The target is a DUF2591 domain-containing protein from Cupriavidus, and the sequence used here may represent just one of its domains.

Target sequence: MKVSEIDGPLLDYWAAKAEWGDAKIVDGDVLGGAGSDWVGRPFSPTTLWAQAGPLIEKERIKLLPPEADRLVWLAEVGQAQGLDASPLVAAMRAFVAAKFGEEVPAE

The site centred on a loop running from target Pro66 to Val72, which presented Leu71 among several charged residues. Beside it lay Gln81, Leu83, Asp84 and Ala85 in and next to a strand, the N-terminal residues Ser4, Glu5 and Asp7, and the helical residues Val89 and Arg93.

The starting design was a 76-residue minibinder that faced this site with its fourth and fifth helices.

Starting sequence: GVEALRKEIEKIYNNEEIIRDPKKFASKMAAIAKEVIPLKKEEKPEIYKELRKLIDKLDRADIKAVVAVEEKLRKQ

All structures, and all gains, losses and ties in binding, were computed rather than measured. Each trial edited the working design, meaning the best design up to that point, and was compared with it.

## Trial 1: Glu17 to Ser

The predicted effect of Glu17 to Ser on binding was neutral. This position in the binder's second helix made no lasting contact with the target as either residue, which probably explains why removing its charge mattered little. The edit was not kept.

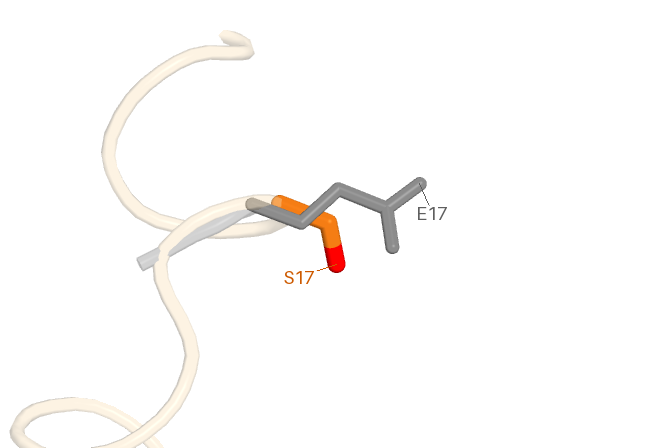
Glu17 to Ser, with no target residue near enough to draw; close-ups show the old side chain in gray, the new one in orange and target residues in blue. In every panel, a dashed line is a polar contact in that particular model; the text goes by what most predictions agree on, which may be fewer bonds.

## Trial 2: Tyr48 to Asp

Predicted affinity after Tyr48 to Asp stood far below that of the working design. From helix 4, the tyrosine had rested against target Ala68, Asp69, Arg70 and Leu71, whereas the variant could not be placed reliably on the target. Aspartate probably covered too little of the loop, and could have brought negative charge near target Asp69. Tyrosine was retained.

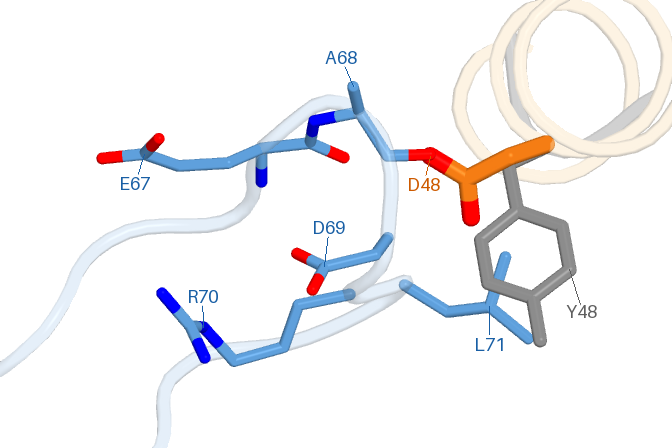
Tyr48 to Asp, overlaid on the earlier design's pose, with target Glu67 through Leu71.

## Trial 3: Val67 to Ser

Modelled binding after Val67 to Ser deteriorated sharply. The valine, in helix 5, had packed against target Leu83, and with serine no dependable arrangement of the complex emerged. A small hydroxyl-bearing side chain is a poor partner for leucine, so the loss of hydrophobic packing was a plausible cause. The edit was discarded.

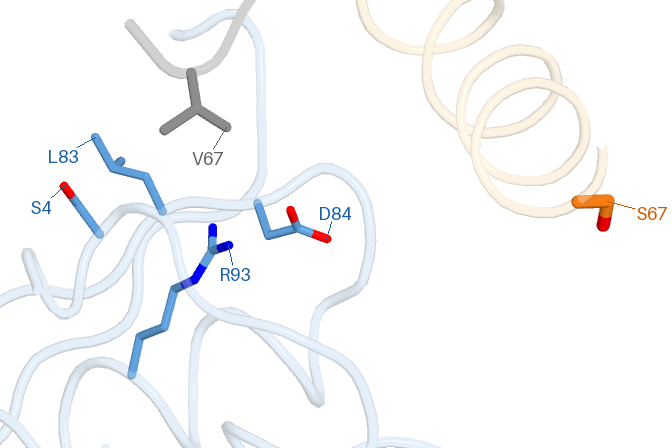
Val67 to Ser, overlaid on the earlier design's pose, with target Ser4, Leu83, Asp84 and Arg93.

## Trial 4: Leu51 to Ile

The computed verdict on Leu51 to Ile was improved binding. Both isomers touched target Leu71 from helix 4, but the surrounding contacts shifted. Binder Val69 and Glu70 began packing against that leucine, while binder Ile55 lost it and binder Tyr48 left target Ala68. The different branching of isoleucine may have let the two helices fit more favorably around the leucine. This variant became the working design.

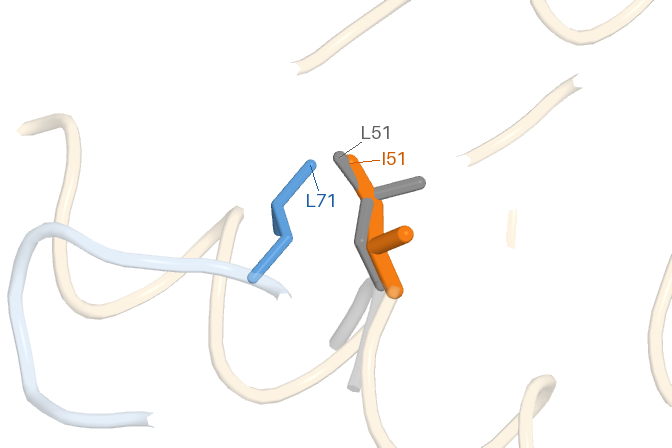
Leu51 to Ile, with target Leu71.

## Trial 5: Asp56 to Pro

The binder carrying Asp56 to Pro was predicted to outperform the working design. Neither residue at this helix 4 position held a steady contact with the target, and the only change elsewhere was that binder Tyr48 stopped touching target Arg70. The contacts therefore did not explain the gain, although proline restricts the backbone and might have acted through the binder's shape. The edit was carried forward alongside Ile51.

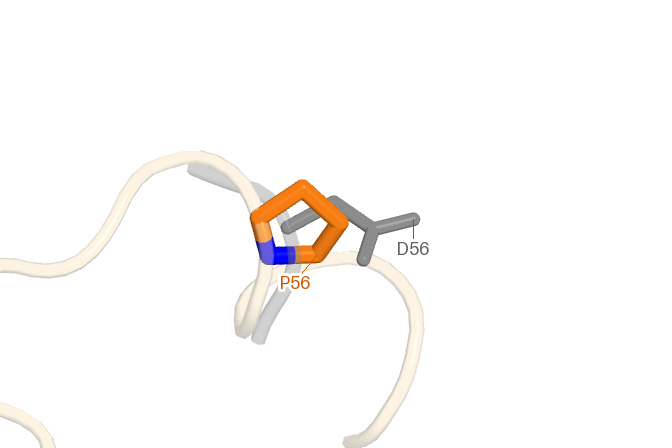
Asp56 to Pro, with no target residue near enough to draw.

## Trial 6: Tyr48 to Glu

The effect of Tyr48 to Glu was a reduction in predicted binding. Glutamate still reached target Asp69 and Leu71, as tyrosine had, though binder Arg74 lost its contact with target Leu74. As with aspartate earlier, an acid probably suited a neighboring carboxylate and leucine less well than an aromatic ring did. The working design kept its tyrosine.

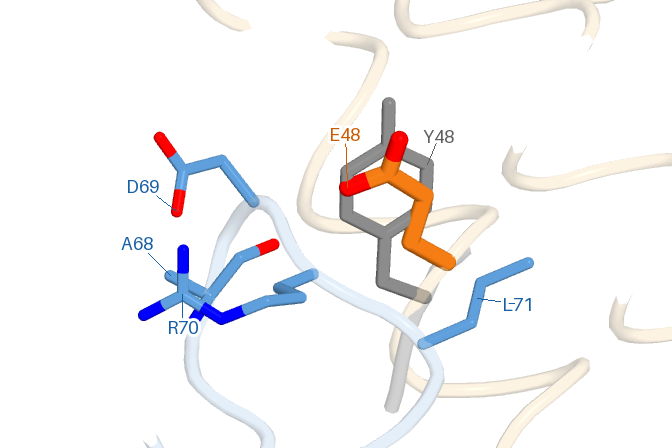
Tyr48 to Glu, with target Ala68, Asp69, Arg70 and Leu71.

## Trial 7: Ile47 to Val

Computed affinity after Ile47 to Val stood about level with that of the working design. Although adjacent to binder Tyr48 in helix 4, neither side chain engaged the target consistently, so the missing methyl group apparently cost the interface little. The edit was not adopted.

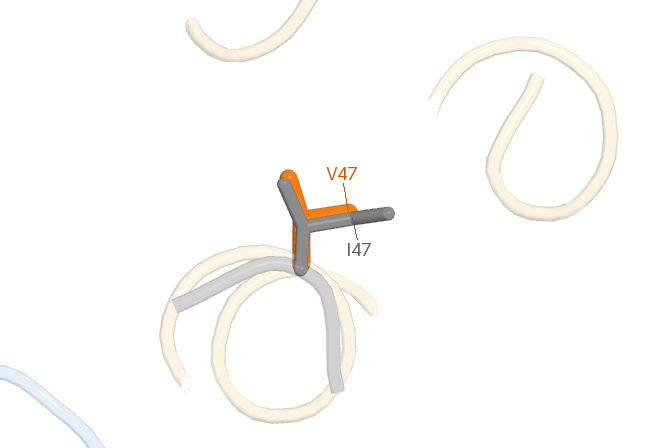
Ile47 to Val, with no target residue near enough to draw.

## Trial 8: Ile63 to Phe and Glu71 to Phe

After Ile63 to Phe and Glu71 to Phe together, predicted binding deteriorated greatly. In helix 5, the isoleucine had packed against target Ala85, while the glutamate had only grazed target Ser4 and Leu83. The variant had no well-defined position on the target. A bulky ring may have crowded the interface at either place, but the two edits could not be separated. Both were dropped.

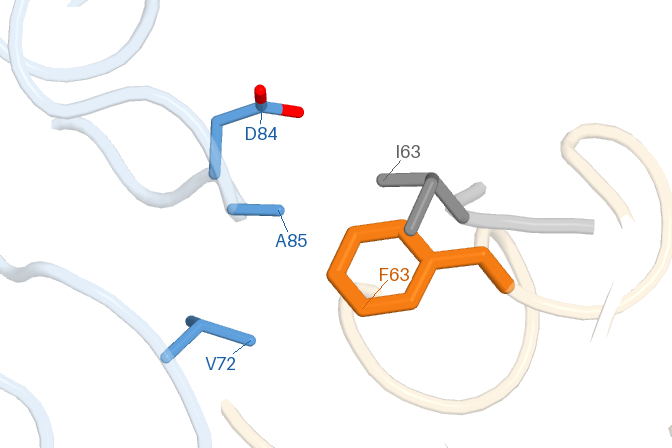
Ile63 to Phe, with target Val72, Asp84 and Ala85.

## Trial 9: Arg52 to Leu

The predicted verdict on Arg52 to Leu was reduced binding. From helix 4, arginine had hydrogen-bonded to the backbone of target Glu67 and Arg70 while lying against target Leu71. Leucine preserved only the packing. Binder Tyr48 regained target Ala68, and binder Glu70 stopped packing on target Leu71. The likeliest cost was the hydrogen bonding, which a hydrocarbon side chain cannot supply, and arginine stayed.

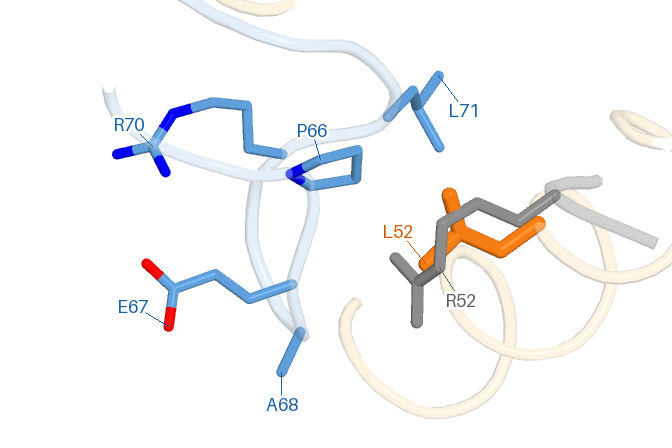
Arg52 to Leu, with target Pro66, Glu67, Ala68, Arg70 and Leu71.

## Trial 10: Tyr48 to Leu and Arg52 to Tyr

The binder carrying Tyr48 to Leu and Arg52 to Tyr was predicted to underperform the working design by a wide margin. No reliable complex was obtained. The pair removed both the ring lying against target Asp69 and Leu71 and the arginine bonded to the target loop's backbone. This probably disrupted the grip of helix 4, though each edit's share was unknown. Neither was kept.

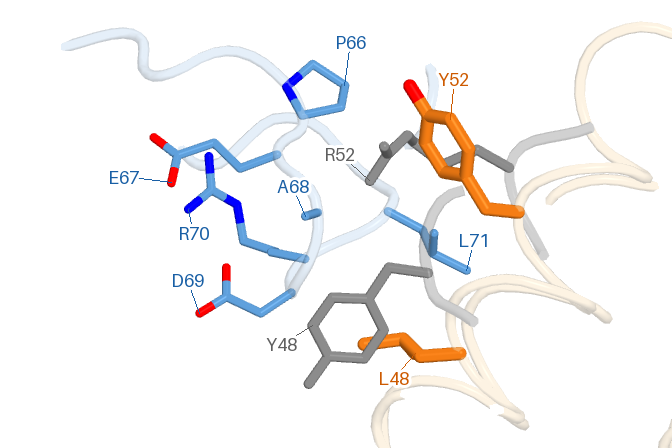
Tyr48 to Leu and Arg52 to Tyr, with target Pro66 through Leu71.

## Trial 11: Lys34 to Asp

Lys34 to Asp had a neutral effect on computed binding. The position lay in helix 3 and had no persistent target contact before or after, which presumably made even a charge reversal tolerable. The working design was unchanged.

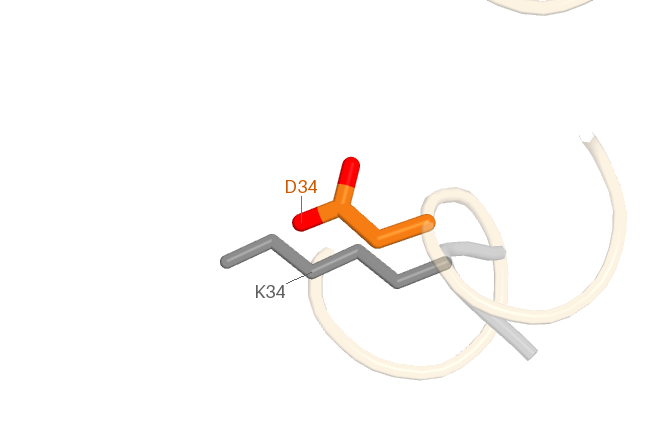
Lys34 to Asp, with no target residue near enough to draw.

## Trial 12: Glu71 to Gln

Expected affinity after Glu71 to Gln stood roughly level with that of the working design. Where glutamate had brushed target Ser4 and Leu83, glutamine formed a hydrogen bond to the serine. Such a bond may have added little because it replaced similar bonds to water. The edit was set aside.

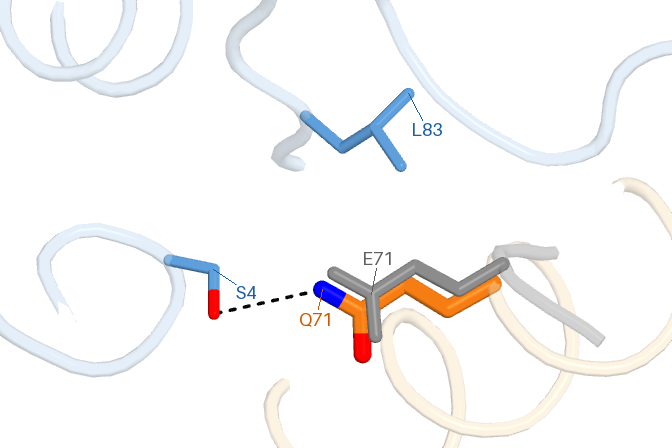
Glu71 to Gln, with target Ser4 and Leu83.

## Trial 13: Arg60 to His

Predicted binding after Arg60 to His deteriorated markedly. The arginine in helix 5 had packed against target Asp7 and formed salt bridges with both it and target Asp84, despite lying near the positive target Arg93. Histidine touched and hydrogen-bonded to Asp7 but made neither bridge, and binder Lys64 lost its packing on target Glu5. The shorter, mostly uncharged side chain seemed unable to satisfy both acids, and it was not kept.

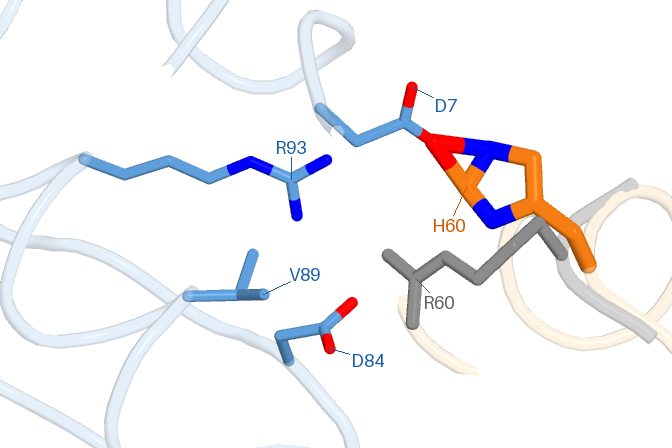
Arg60 to His, with target Asp7, Asp84, Val89 and Arg93.

## Trial 14: Arg52 to Val

The modelled verdict on Arg52 to Val was reduced binding. Like leucine before it, valine touched target Leu71 but lacked the hydrogen bonds to the backbone of target Glu67 and Arg70. Binder Tyr48 again picked up target Ala68. Similar losses with two differently sized hydrophobic residues strengthened the inference that arginine's polar end mattered, and it was retained.

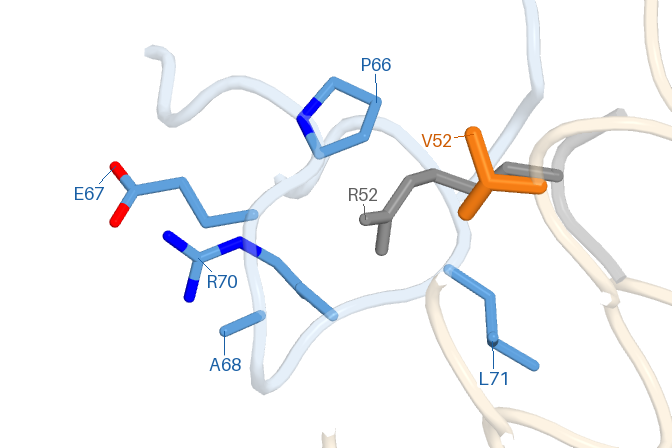
Arg52 to Val, with target Pro66, Glu67, Ala68, Arg70 and Leu71.

## Trial 15: Glu71 to Met and Arg74 to Met

The binder carrying Glu71 to Met and Arg74 to Met was predicted to outperform the working design. Binder Met71 packed against target Ser4, which glutamate had scarcely reached. Binder Arg74 had touched target Leu74 and Leu83 and hydrogen-bonded to target Gln81, but also lay near the like charge of target Arg70. Its replacement kept only the Leu83 contact. Relief of repulsion and better nonpolar packing could both have contributed, and neither edit could be credited alone. Both entered the working design.

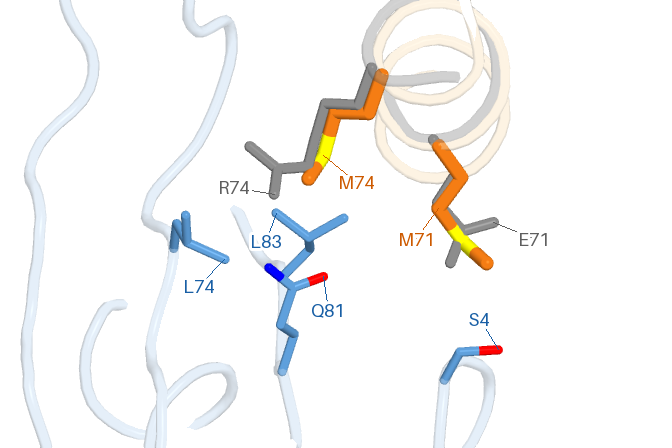
Glu71 to Met and Arg74 to Met, with target Ser4, Leu74, Gln81 and Leu83.

## Trial 16: Arg60 to Tyr

The effect of Arg60 to Tyr was a large reduction in predicted binding. Tyrosine made only glancing contact with target Asp7, and both of arginine's salt bridges vanished. Binder Lys64 also lost its salt bridge to target Glu5, and binder Glu70 its packing on target Val72. Together with the histidine result, this suggested that the acidic patch needed a long, positively charged partner. The edit was discarded.

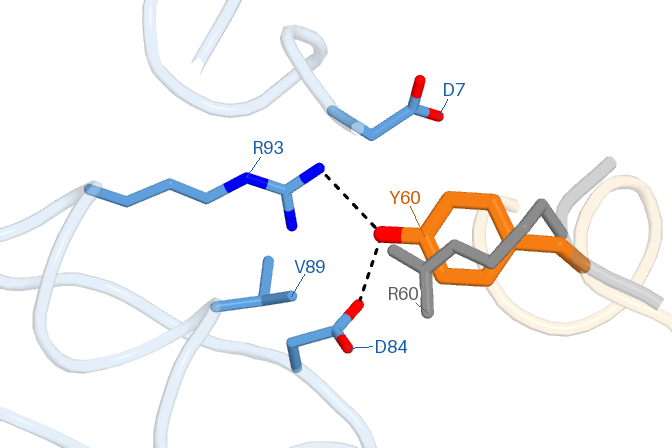
Arg60 to Tyr, with target Asp7, Asp84, Val89 and Arg93.

## Trial 17: Val66 to Arg

Computed affinity after Val66 to Arg stood far below that of the working design. The valine in helix 5 had packed against target Leu71, and the variant could not be positioned with confidence. A long, charged side chain probably fitted poorly into the hydrophobic cluster around that leucine. Valine was retained.

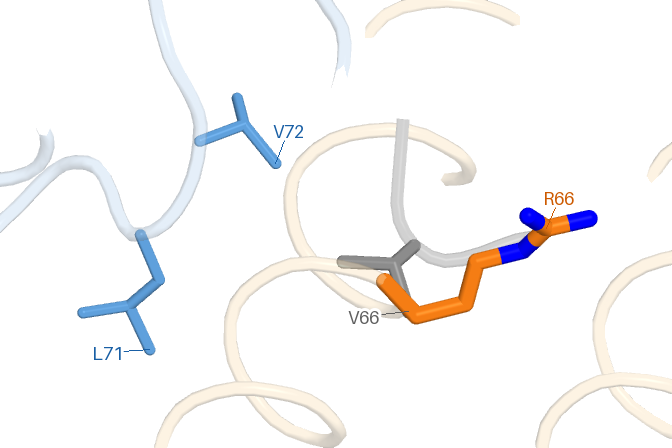
Val66 to Arg, with target Leu71 and Val72.

## The final design

The best design overall came from trial 15 and combined Leu51 to Ile, Asp56 to Pro, Glu71 to Met and Arg74 to Met. Its interface was modelled with confidence, and its predicted binding was far better than that of the starting design.

Final sequence: GVEALRKEIEKIYNNEEIIRDPKKFASKMAAIAKEVIPLKKEEKPEIYKEIRKLIPKLDRADIKAVVAVEMKLMKQ

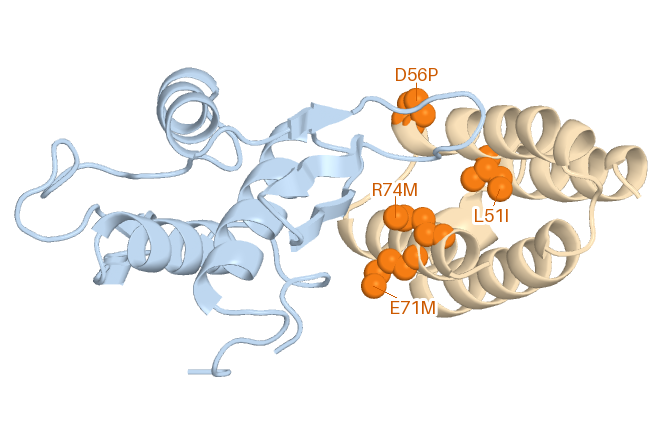
The final complex, with the target in pale blue, the binder in pale orange and the side chains that differ from the start as orange spheres.

## What the target wants from a binder

The predictions favored a compact hydrophobic surround for target Leu71, supplied by binder Ile51, Val66 and Val69, with aromatic Tyr48 alongside. The same loop offered backbone hydrogen bonds, taken up by binder Arg52 at target Glu67 and Arg70, and by binder Glu70 at target Leu71 and Val72.

Nonpolar partners also suited the strand region, with binder Val67 and Met74 against target Leu83 and binder Ile63 against target Ala85. Met74 was favored as a pair with binder Met71, which met target Ser4. The acidic patch called for positive charge, above all binder Arg60 bridging target Asp7 and Asp84, accompanied by binder Lys64 at target Glu5. Binder Pro56 helped without a steady contact, while the edits at binder positions 17, 34 and 47 made little difference.

The predictions argued against acids at binder position 48, arginine at 66, serine at 67 and paired phenylalanines at 63 and 71. They also disfavored trading binder Arg52 or Arg60 for side chains that preserved some contact but gave up the backbone hydrogen bonds or the salt bridges.